# Matching Charge and Shape at an Acidic, Partly Greasy Site on a Nucleotidyltransferase

The site examined here sets a mixed chemical problem. It is rich in aspartate and glutamate, which call for positive charge, yet a hydrophobic recess lies beside those acids, and an exposed tryptophan sits on a neighboring loop. A binder must satisfy all three without burying a charge that has no partner. The target is a nucleotidyltransferase family protein from an unclassified Sphingomonas, a family in which acidic residues typically hold catalytic metal ions. The binder is a nanobody. Structures and outcomes alike were computed by modelling each complex and scoring its interface; nothing was measured.

Target sequence: MRTAPGLTLSHRAALARVAHILGAARSPWWVIAGAAVALHGVPGTMVDDTDVLIDADDFGLVTAVPEVWSLDPGHSDHFRSARYAVAVLADIHVEFMAGLTVRQRGDWVPVVPRSREAVRLAGGTVFIPDRIDLAEMLTLFDRPKDVRRAAQLRGMAGG

Starting nanobody: QVQLVESGGGLVQPRGSLRLSCAASGFTLIGYTVSWYRQAPGKEREMVSTIVGSTGRTNYSDSVKGRFTISRDNAKNTVYLHMNSLKPEDTAVYYCNAKLQLDSPWGQGTQVTVSS

Backbone model:
Amino acid sequence: MRTAPGLTLSHRAALARVAHILGAARSPWWVIAGAAVALHGVPGTMVDDTDVLIDADDFGLVTAVPEVWSLDPGHSDHFRSARYAVAVLADIHVEFMAGLTVRQRGDWVPVVPRSREAVRLAGGTVFIPDRIDLAEMLTLFDRPKDVRRAAQLRGMAGG
Amino acid sequence: QVQLVESGGGLVQPRGSLRLSCAASGFTLIGYTVSWYRQAPGKEREMVSTIVGSTGRTNYSDSVKGRFTISRDNAKNTVYLHMNSLKPEDTAVYYCNAKLQLDSPWGQGTQVTVSS
């Protein structure tokens, strides 16, 4: 069982809720970005929210959740989703995204994990991209925090 | 450059009031979900209040309901937290966060101290 010292009790509770909500998912899903970095055990990762990739066909599981505050993907110059929801679970903002793309040099590039690791938590099982796959994803996002996190992931000893 | 800047913190007596501001630059807050969080020494950061940009729906933690009001001024690209009936337990650094997709900028925080 993996520990995640960068996650608060509230974040662990939010992840348990995510695992419950997506328990009936038919397709793979992932926790990504900062929460996934913390779940890989990168020390000193400050995580304020939770970002979840799911398949569009599973999105009904999310829209049924009473804590969903908005389904509007809005307009970001950097990220787009075909389906989007933001919820507050255990006082943590949790984004659910299907069909996520990121802007790279004028093009919109799909964000698609190529791997999946199970992480068993007290409240259920969540899934993350493996260490290298996550580092590649963060490199694609190319924000200063993503570059740092990608480097930290690549510098870890392989498990 | 995307920034959020909090202001309006300070020292206040119990039962006093403050208004915190969260001003955005480099992007437009319309459409973002904007939340105030606070963190007291030795405690986890906790959500205080949220306003959803698309709907204007607001939410409050139980500890601040009836005392705090979140509001938004789109013309000034700013979200406010109106804090009334302040208690020593409200002493914390207050942070704002704006979230849309993976875009999740944070401010640096503003200290609120309620004397005991």

In the starting model, the nanobody's CDR3 did most of the work. Binder Lys99 formed salt bridges with target Asp49, Asp51 and Glu95. Binder Leu102 filled the recess formed by target Ile32, Phe79, Met97, Leu100 and Phe141, while binder Gln101 made hydrogen bonds around target Pro73 and Ser81. CDR2 residues, Arg57 among them, lay against target Trp69, and framework Arg45 paired with target Asp48. Each candidate below was built on the current lead, which at first was this starting design.

## Asparagine in place of Arg57

This CDR2 edit was predicted to be deleterious, and the starting design remained the current lead. Arg57 had rested against target Trp69, whereas Asn57 made no lasting contact with the target. Binder Thr50 and Asn59 also lost their packing against Trp69, and binder Ser35 lost its hydrogen bond to target His93. The likely reason is size: asparagine is too short to replace arginine's broad contact with the tryptophan.

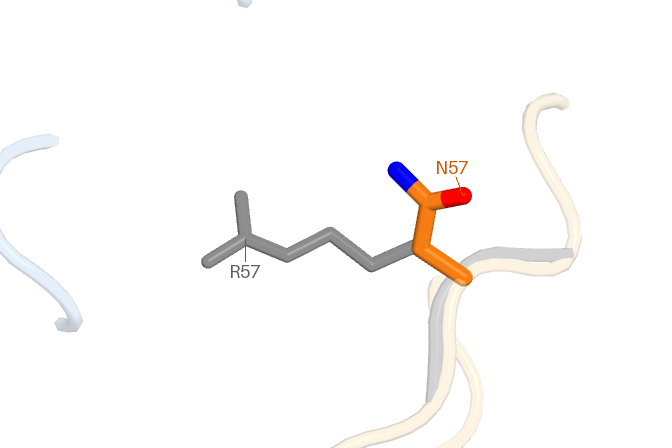
Asparagine in place of binder Arg57, with the old side chain in gray, the new one in orange and the old binder laid onto the new pose; no target residue (blue) is close enough to be drawn. Here and below, any dashes link polar atoms that lie close in one sampled model; a bond that most other predictions lack is treated as absent in the text.

## Leucine in place of Arg57 and tryptophan in place of Leu102

Together, these CDR2 and CDR3 edits were predicted to be strongly deleterious, so the lead did not change. Before them, Arg57 touched target Trp69 and Leu102 occupied the hydrophobic recess, with its backbone hydrogen-bonded to target Glu95 and Arg143. The new complex was modelled too uncertainly for its contacts to be read. Tryptophan may be too bulky for the recess, but the pairing leaves each edit's share unresolved.

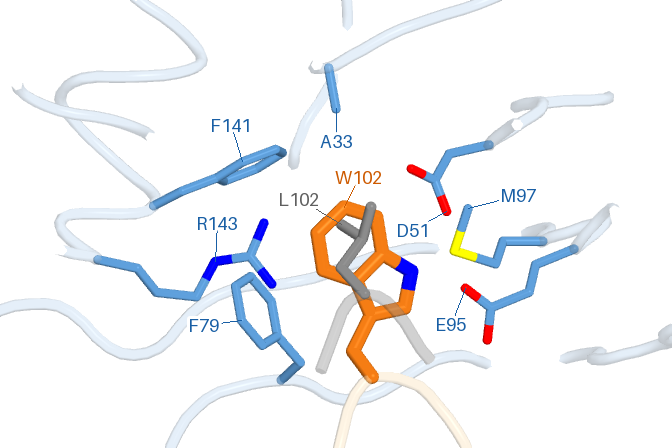
Tryptophan in place of binder Leu102, with target Asp51, Phe79, Met97, Phe141 and Arg143 among the residues drawn.

## Proline in place of Leu100 and alanine in place of Leu102

This CDR3 pair was also predicted to be strongly deleterious, and the starting design stayed in the lead. Leu100 had sat against target Gly74 and His75, next to the loop that placed Leu102 in the recess. Once again the model was too uncertain to yield dependable new contacts. Alanine would be expected to leave much of the recess empty, though proline's effect on the loop cannot be separated from that loss.

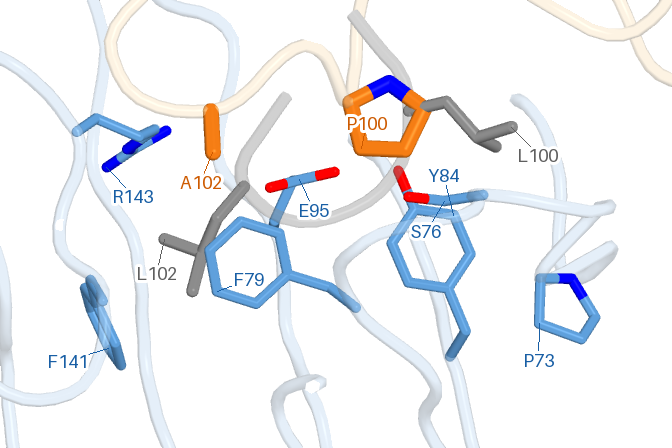
Proline in place of binder Leu100 and alanine in place of binder Leu102, the variant laid onto the earlier design's pose, with target Pro73, Phe79, Tyr84, Glu95 and Phe141 among the residues drawn.

## Arginine in place of Lys99 and phenylalanine in place of Leu100

This CDR3 pair was predicted to be strongly beneficial, and the candidate became the current lead. Arg99 kept the salt bridge with target Asp49 and added packing against His93, although the salt bridges to Asp51 and Glu95 were gone. Phe100 reached further than leucine had, touching target Pro73, Gly74, His75, Ser76 and Tyr84. The wider aromatic surface may have helped, but the two edits were never tested apart.

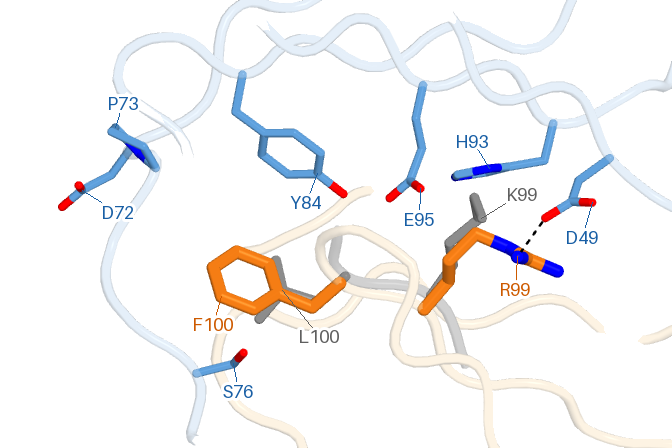
Arginine in place of binder Lys99 and phenylalanine in place of binder Leu100, with target Asp49, Asp72, Pro73, Tyr84, His93 and Glu95 among the residues drawn.

## Lysine in place of Arg99 and arginine in place of Gln101

Restoring lysine at position 99 while placing arginine at 101 was predicted to be strongly deleterious, so the lead kept Arg99 and Gln101. Lys99 still paired with target Asp49 but no longer packed against Glu95. Arg101 retained hydrogen bonds to Ser81 and the backbone of Pro73, and gained packing against Phe79 and Met97. One plausible cost is a second positive charge set against greasy residues and close to target Arg80, but the result belongs to the pair.

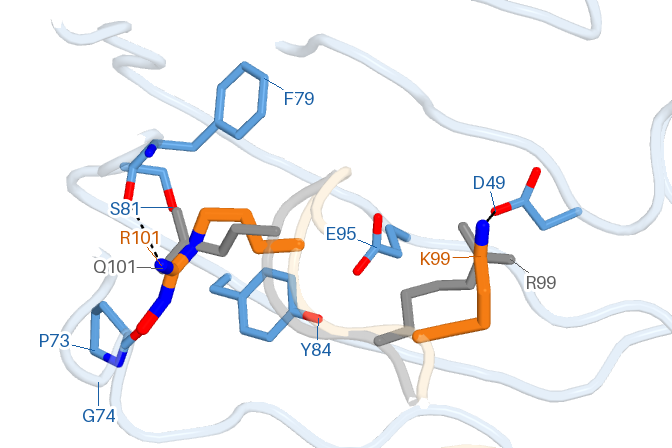
Lysine in place of binder Arg99 and arginine in place of binder Gln101, with target Asp49, Pro73, Phe79, Ser81, Tyr84 and Glu95 among the residues drawn.

## Tyrosine in place of Gln101

This single CDR3 edit was predicted to be deleterious, and the lead was unchanged. Tyr101 preserved glutamine's hydrogen bonds and added contact with target Phe79 and Met97. Elsewhere, binder Leu102 lost its packing against target Leu100 and binder Val52 lost Leu71, even as binder Asp103 gained a salt bridge with Arg143. The larger ring may have crowded neighboring Leu102, so that more contact at one position did not mean a better interface.

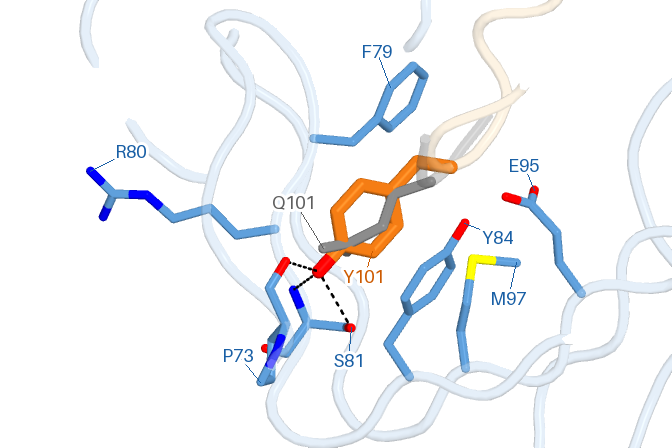
Tyrosine in place of binder Gln101, with target Pro73, Phe79, Arg80, Ser81, Tyr84, Glu95 and Met97 drawn.

## Isoleucine in place of Leu102

In the hydrophobic recess, this edit was predicted to be deleterious, and leucine was retained. Both side chains touched target Asp51, Phe79, Met97, Leu100 and Phe141, and both residues kept their backbone hydrogen bonds to Glu95 and Arg143. The contacts therefore do not explain the result. A subtle difference in fit is possible, since isoleucine carries the same bulk in a different shape.

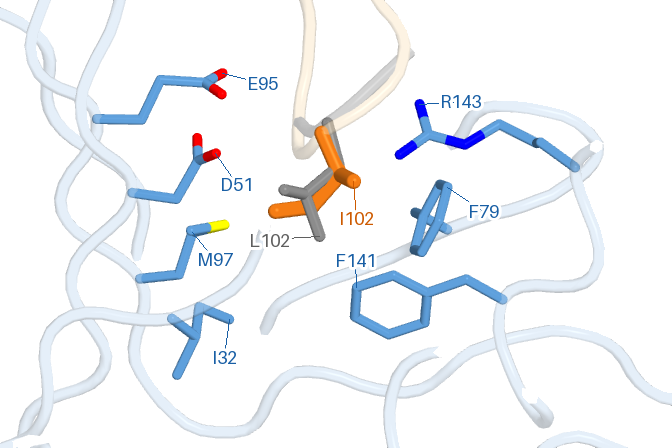
Isoleucine in place of binder Leu102, with target Ile32, Asp51, Phe79, Met97 and Phe141 among the residues drawn.

## Glycine in place of Thr33 and proline in place of Gly53

This combination in CDR1 and CDR2 was predicted to be strongly deleterious and was not carried forward. Thr33 had packed against target His93, a contact that Gly33 could not supply. Pro53 gained packing against target Asp72 and Gly74, but the whole binder shifted, and contacts from binder Met47, Thr50 and Val52 were lost. Glycine's missing side chain offers a partial reason, though either edit could have driven the shift.

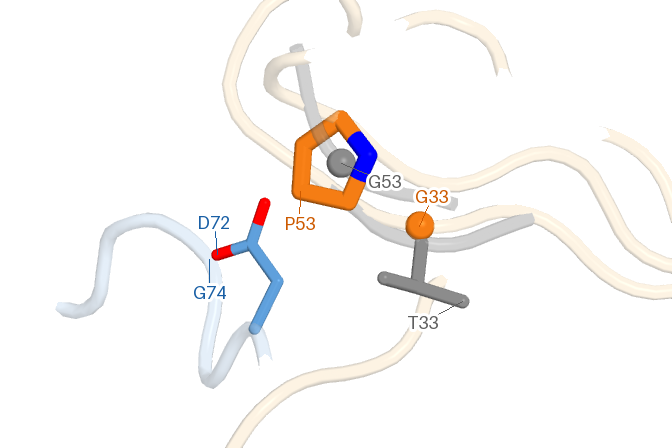
Glycine in place of binder Thr33 and proline in place of binder Gly53, the old binder laid onto the new pose, with target Asp72 and Gly74 drawn.

## Alanine in place of Gly53 and asparagine in place of Arg99

These edits, in CDR2 and CDR3, were together predicted to be strongly deleterious, and the lead stood. Arg99 had bridged to target Asp49 and packed against His93 and Glu95; Asn99 instead hydrogen-bonded to the backbone of Asp72. Ala53 made no lasting contact, and the binder moved on the target. Losing positive charge in an acidic area is a reasonable explanation, although the alanine may have contributed.

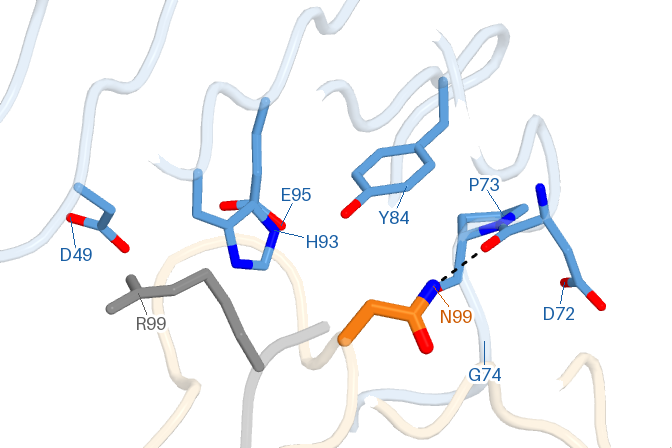
Asparagine in place of binder Arg99, with target Asp49, Asp72, Pro73, Tyr84, His93 and Glu95 among the residues drawn.

## Arginine in place of Phe100

This CDR3 edit was predicted to be beneficial, and the candidate replaced the current lead. Phe100 had spread over target Pro73, Gly74, His75, Ser76 and Tyr84. Arg100 gave up most of that surface but hydrogen-bonded to the backbones of Asp72 and Pro73 while still packing against Pro73. Arginine's charge and hydrogen-bonding capacity probably suit this polar loop, with its nearby aspartate, better than an aromatic ring does.

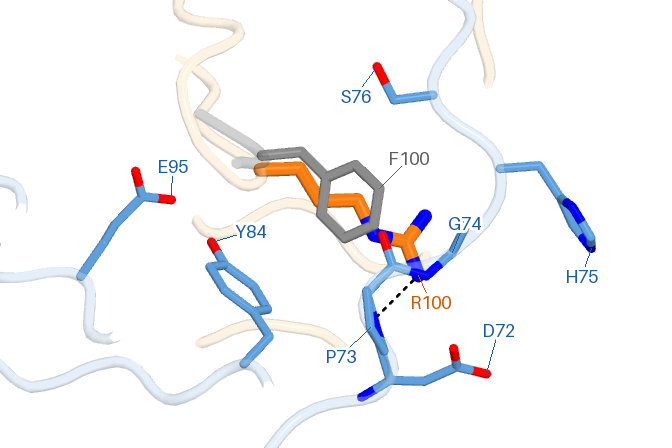
Arginine in place of binder Phe100, with target Asp72, Pro73, Gly74, His75, Ser76, Tyr84 and Glu95 drawn.

## Threonine in place of Arg100

At the same position, threonine was predicted to be strongly deleterious, leaving Arg100 in the lead. Thr100 kept a hydrogen bond to the backbone of target Pro73 and touched Ser76, but lost the one to Asp72. Binder Thr33, Tyr37 and Met47 also lost packing against target His93, Asp48 and Asp91, respectively. Threonine is short and uncharged, so it probably could not replace arginine's reach or charge.

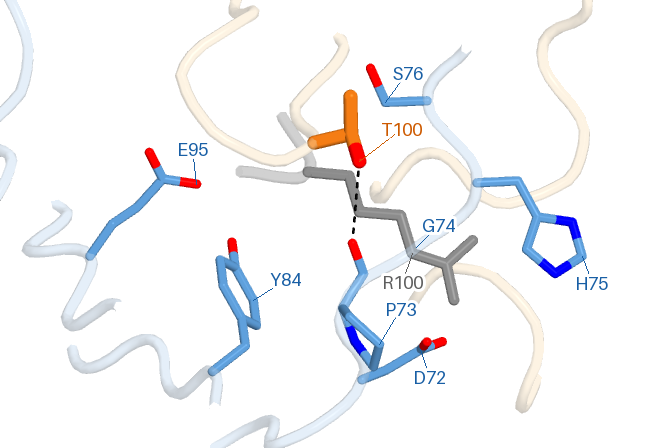
Threonine in place of binder Arg100, with target Asp72, Pro73, Gly74, His75, Ser76, Tyr84 and Glu95 drawn.

## Asparagine in place of Thr55 and isoleucine in place of Leu102

This pair was predicted to be deleterious, and the lead did not change. In CDR2, Thr55 had made only marginal contact with target Leu71, and Asn55 did little more, grazing Trp69 and Leu71. Ile102 filled the same recess as leucine and regained a backbone hydrogen bond to Glu95. Meanwhile, binder Gln101 lost its contacts with Phe79. The contacts offer no clear explanation and do not separate the two edits.

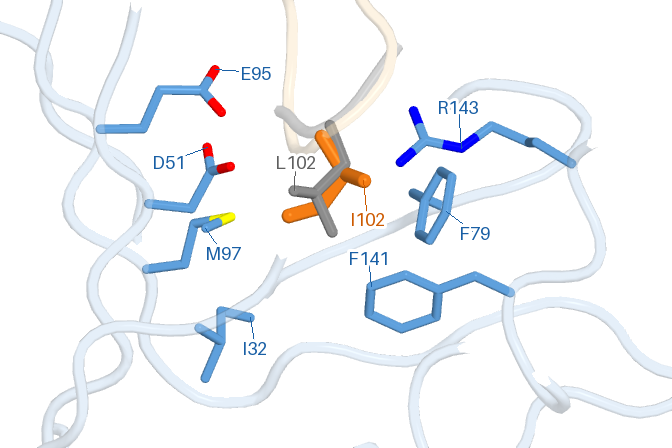
Isoleucine in place of binder Leu102, with target Ile32, Asp51, Phe79, Met97 and Phe141 among the residues drawn.

## Tyrosine in place of Gln101, alongside Arg100

Tested again in the newer lead, tyrosine was predicted to be strongly deleterious, so Gln101 stayed. Tyr101 packed against target Ser81 and Met97 as well as Phe79, Arg80 and Tyr84, but its side chain no longer hydrogen-bonded to the backbones of Pro73 and Phe79. Binder Leu102 lost its packing against Met97 and Leu100. As before, the bulky ring may have disturbed leucine's place in the recess.

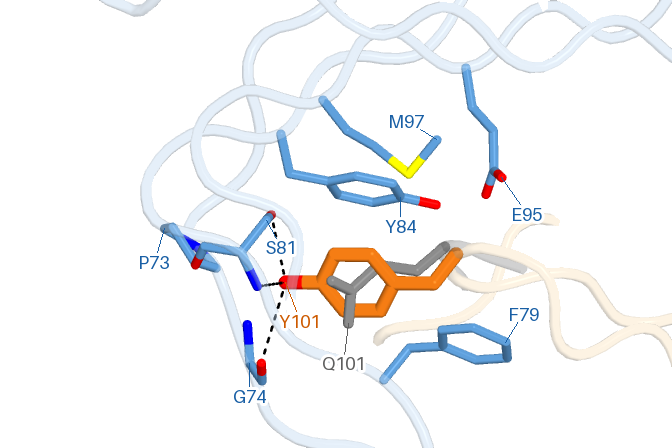
Tyrosine in place of binder Gln101, with target Pro73, Gly74, Phe79, Ser81, Tyr84, Glu95 and Met97 drawn.

## Aspartate in place of Ser54 and valine in place of Gln101

This pair was predicted to be beneficial, and the candidate became the current lead. Val101 gave up glutamine's side-chain hydrogen bonds but packed against target Pro73, Phe79, Arg80, Ser81 and Tyr84, while its backbone stayed bonded to Tyr84 and Glu95. Binder Arg100 gained a salt bridge with target Asp72. Valine's compact, nonpolar side chain plausibly suits this surface. Position 54 in CDR2 had no lasting contact before or after, so the value of Asp54 remains open.

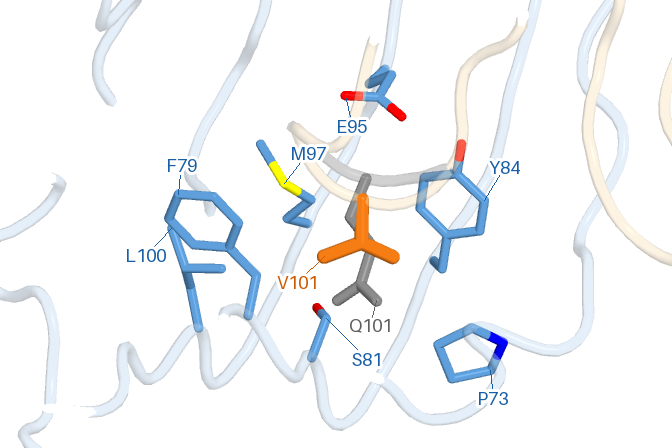
Valine in place of binder Gln101, with target Pro73, Phe79, Ser81, Tyr84, Glu95, Met97 and Leu100 drawn.

## Serine in place of Thr33

This conservative CDR1 edit was predicted to be neutral, and the lead kept Thr33. Threonine had packed against target His93; serine made only glancing contact with Leu71, Val86 and His93. The two are similarly small and polar, which may be why the exchange mattered so little.

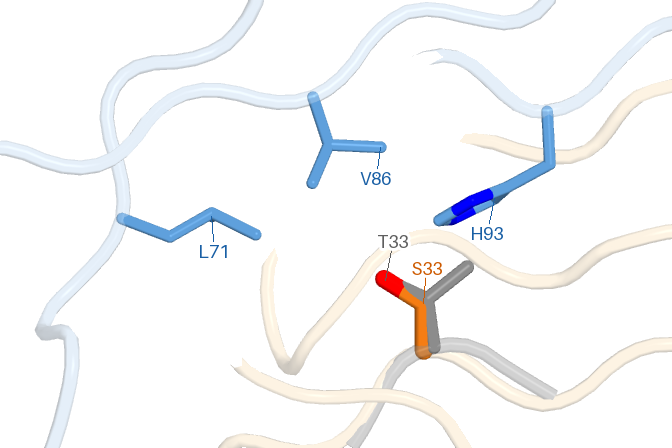
Serine in place of binder Thr33, with target Leu71, Val86 and His93 drawn.

## The best design

The overall best was the design carrying Asp54, Arg99, Arg100 and Val101, predicted to be strongly beneficial relative to the start. Its interface was modelled with confidence, but whether it binds is unknown.

Best nanobody: QVQLVESGGGLVQPRGSLRLSCAASGFTLIGYTVSWYRQAPGKEREMVSTIVGDTGRTNYSDSVKGRFTISRDNAKNTVYLHMNSLKPEDTAVYYCNARRVLDSPWGQGTQVTVSS

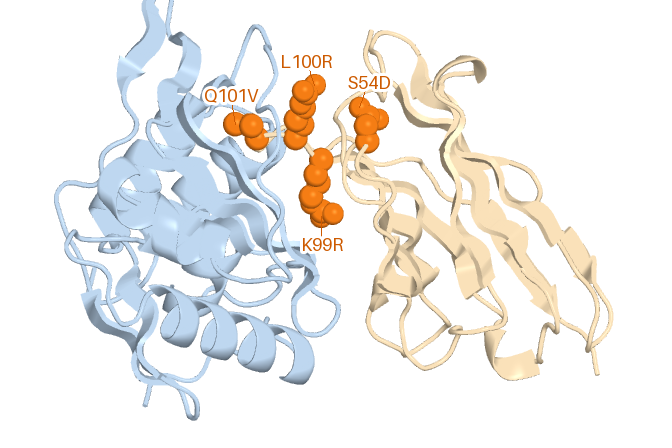
The whole final complex, with the target in pale blue, the binder in pale orange and the side chains that differ from the start as orange spheres.

## What this target wants from a binder

The predictions favored a CDR3 that combined positive charge with a compact hydrophobic anchor. At position 102, leucine was the best side chain tried for the recess lined by target Phe79, Met97, Leu100 and Phe141. Isoleucine alone was worse despite similar contacts, while tryptophan and alanine appeared only in poorly ranked pairs.

Position 100 gave the clearest lesson: arginine, facing target Asp72 and Pro73, outperformed both phenylalanine and threonine in single edits. At position 99, arginine near target Asp49 was favored, but its advantage over lysine or asparagine was never isolated. At position 101, the predictions disfavored tyrosine twice. Valine looked promising, though it arrived with Asp54, and arginine fared poorly alongside Lys99.

In CDR2, Arg57 was worth keeping against target Trp69, since asparagine alone weakened the prediction. Position 33 tolerated threonine or serine, whereas glycine there, and changes to Gly53, appeared only in strongly disfavored pairs. Overall, the predictions advise placing arginine where acids or exposed backbone can meet it, keeping leucine in the recess, and avoiding bulk beside that leucine. They also caution that more contacts do not by themselves make a better design.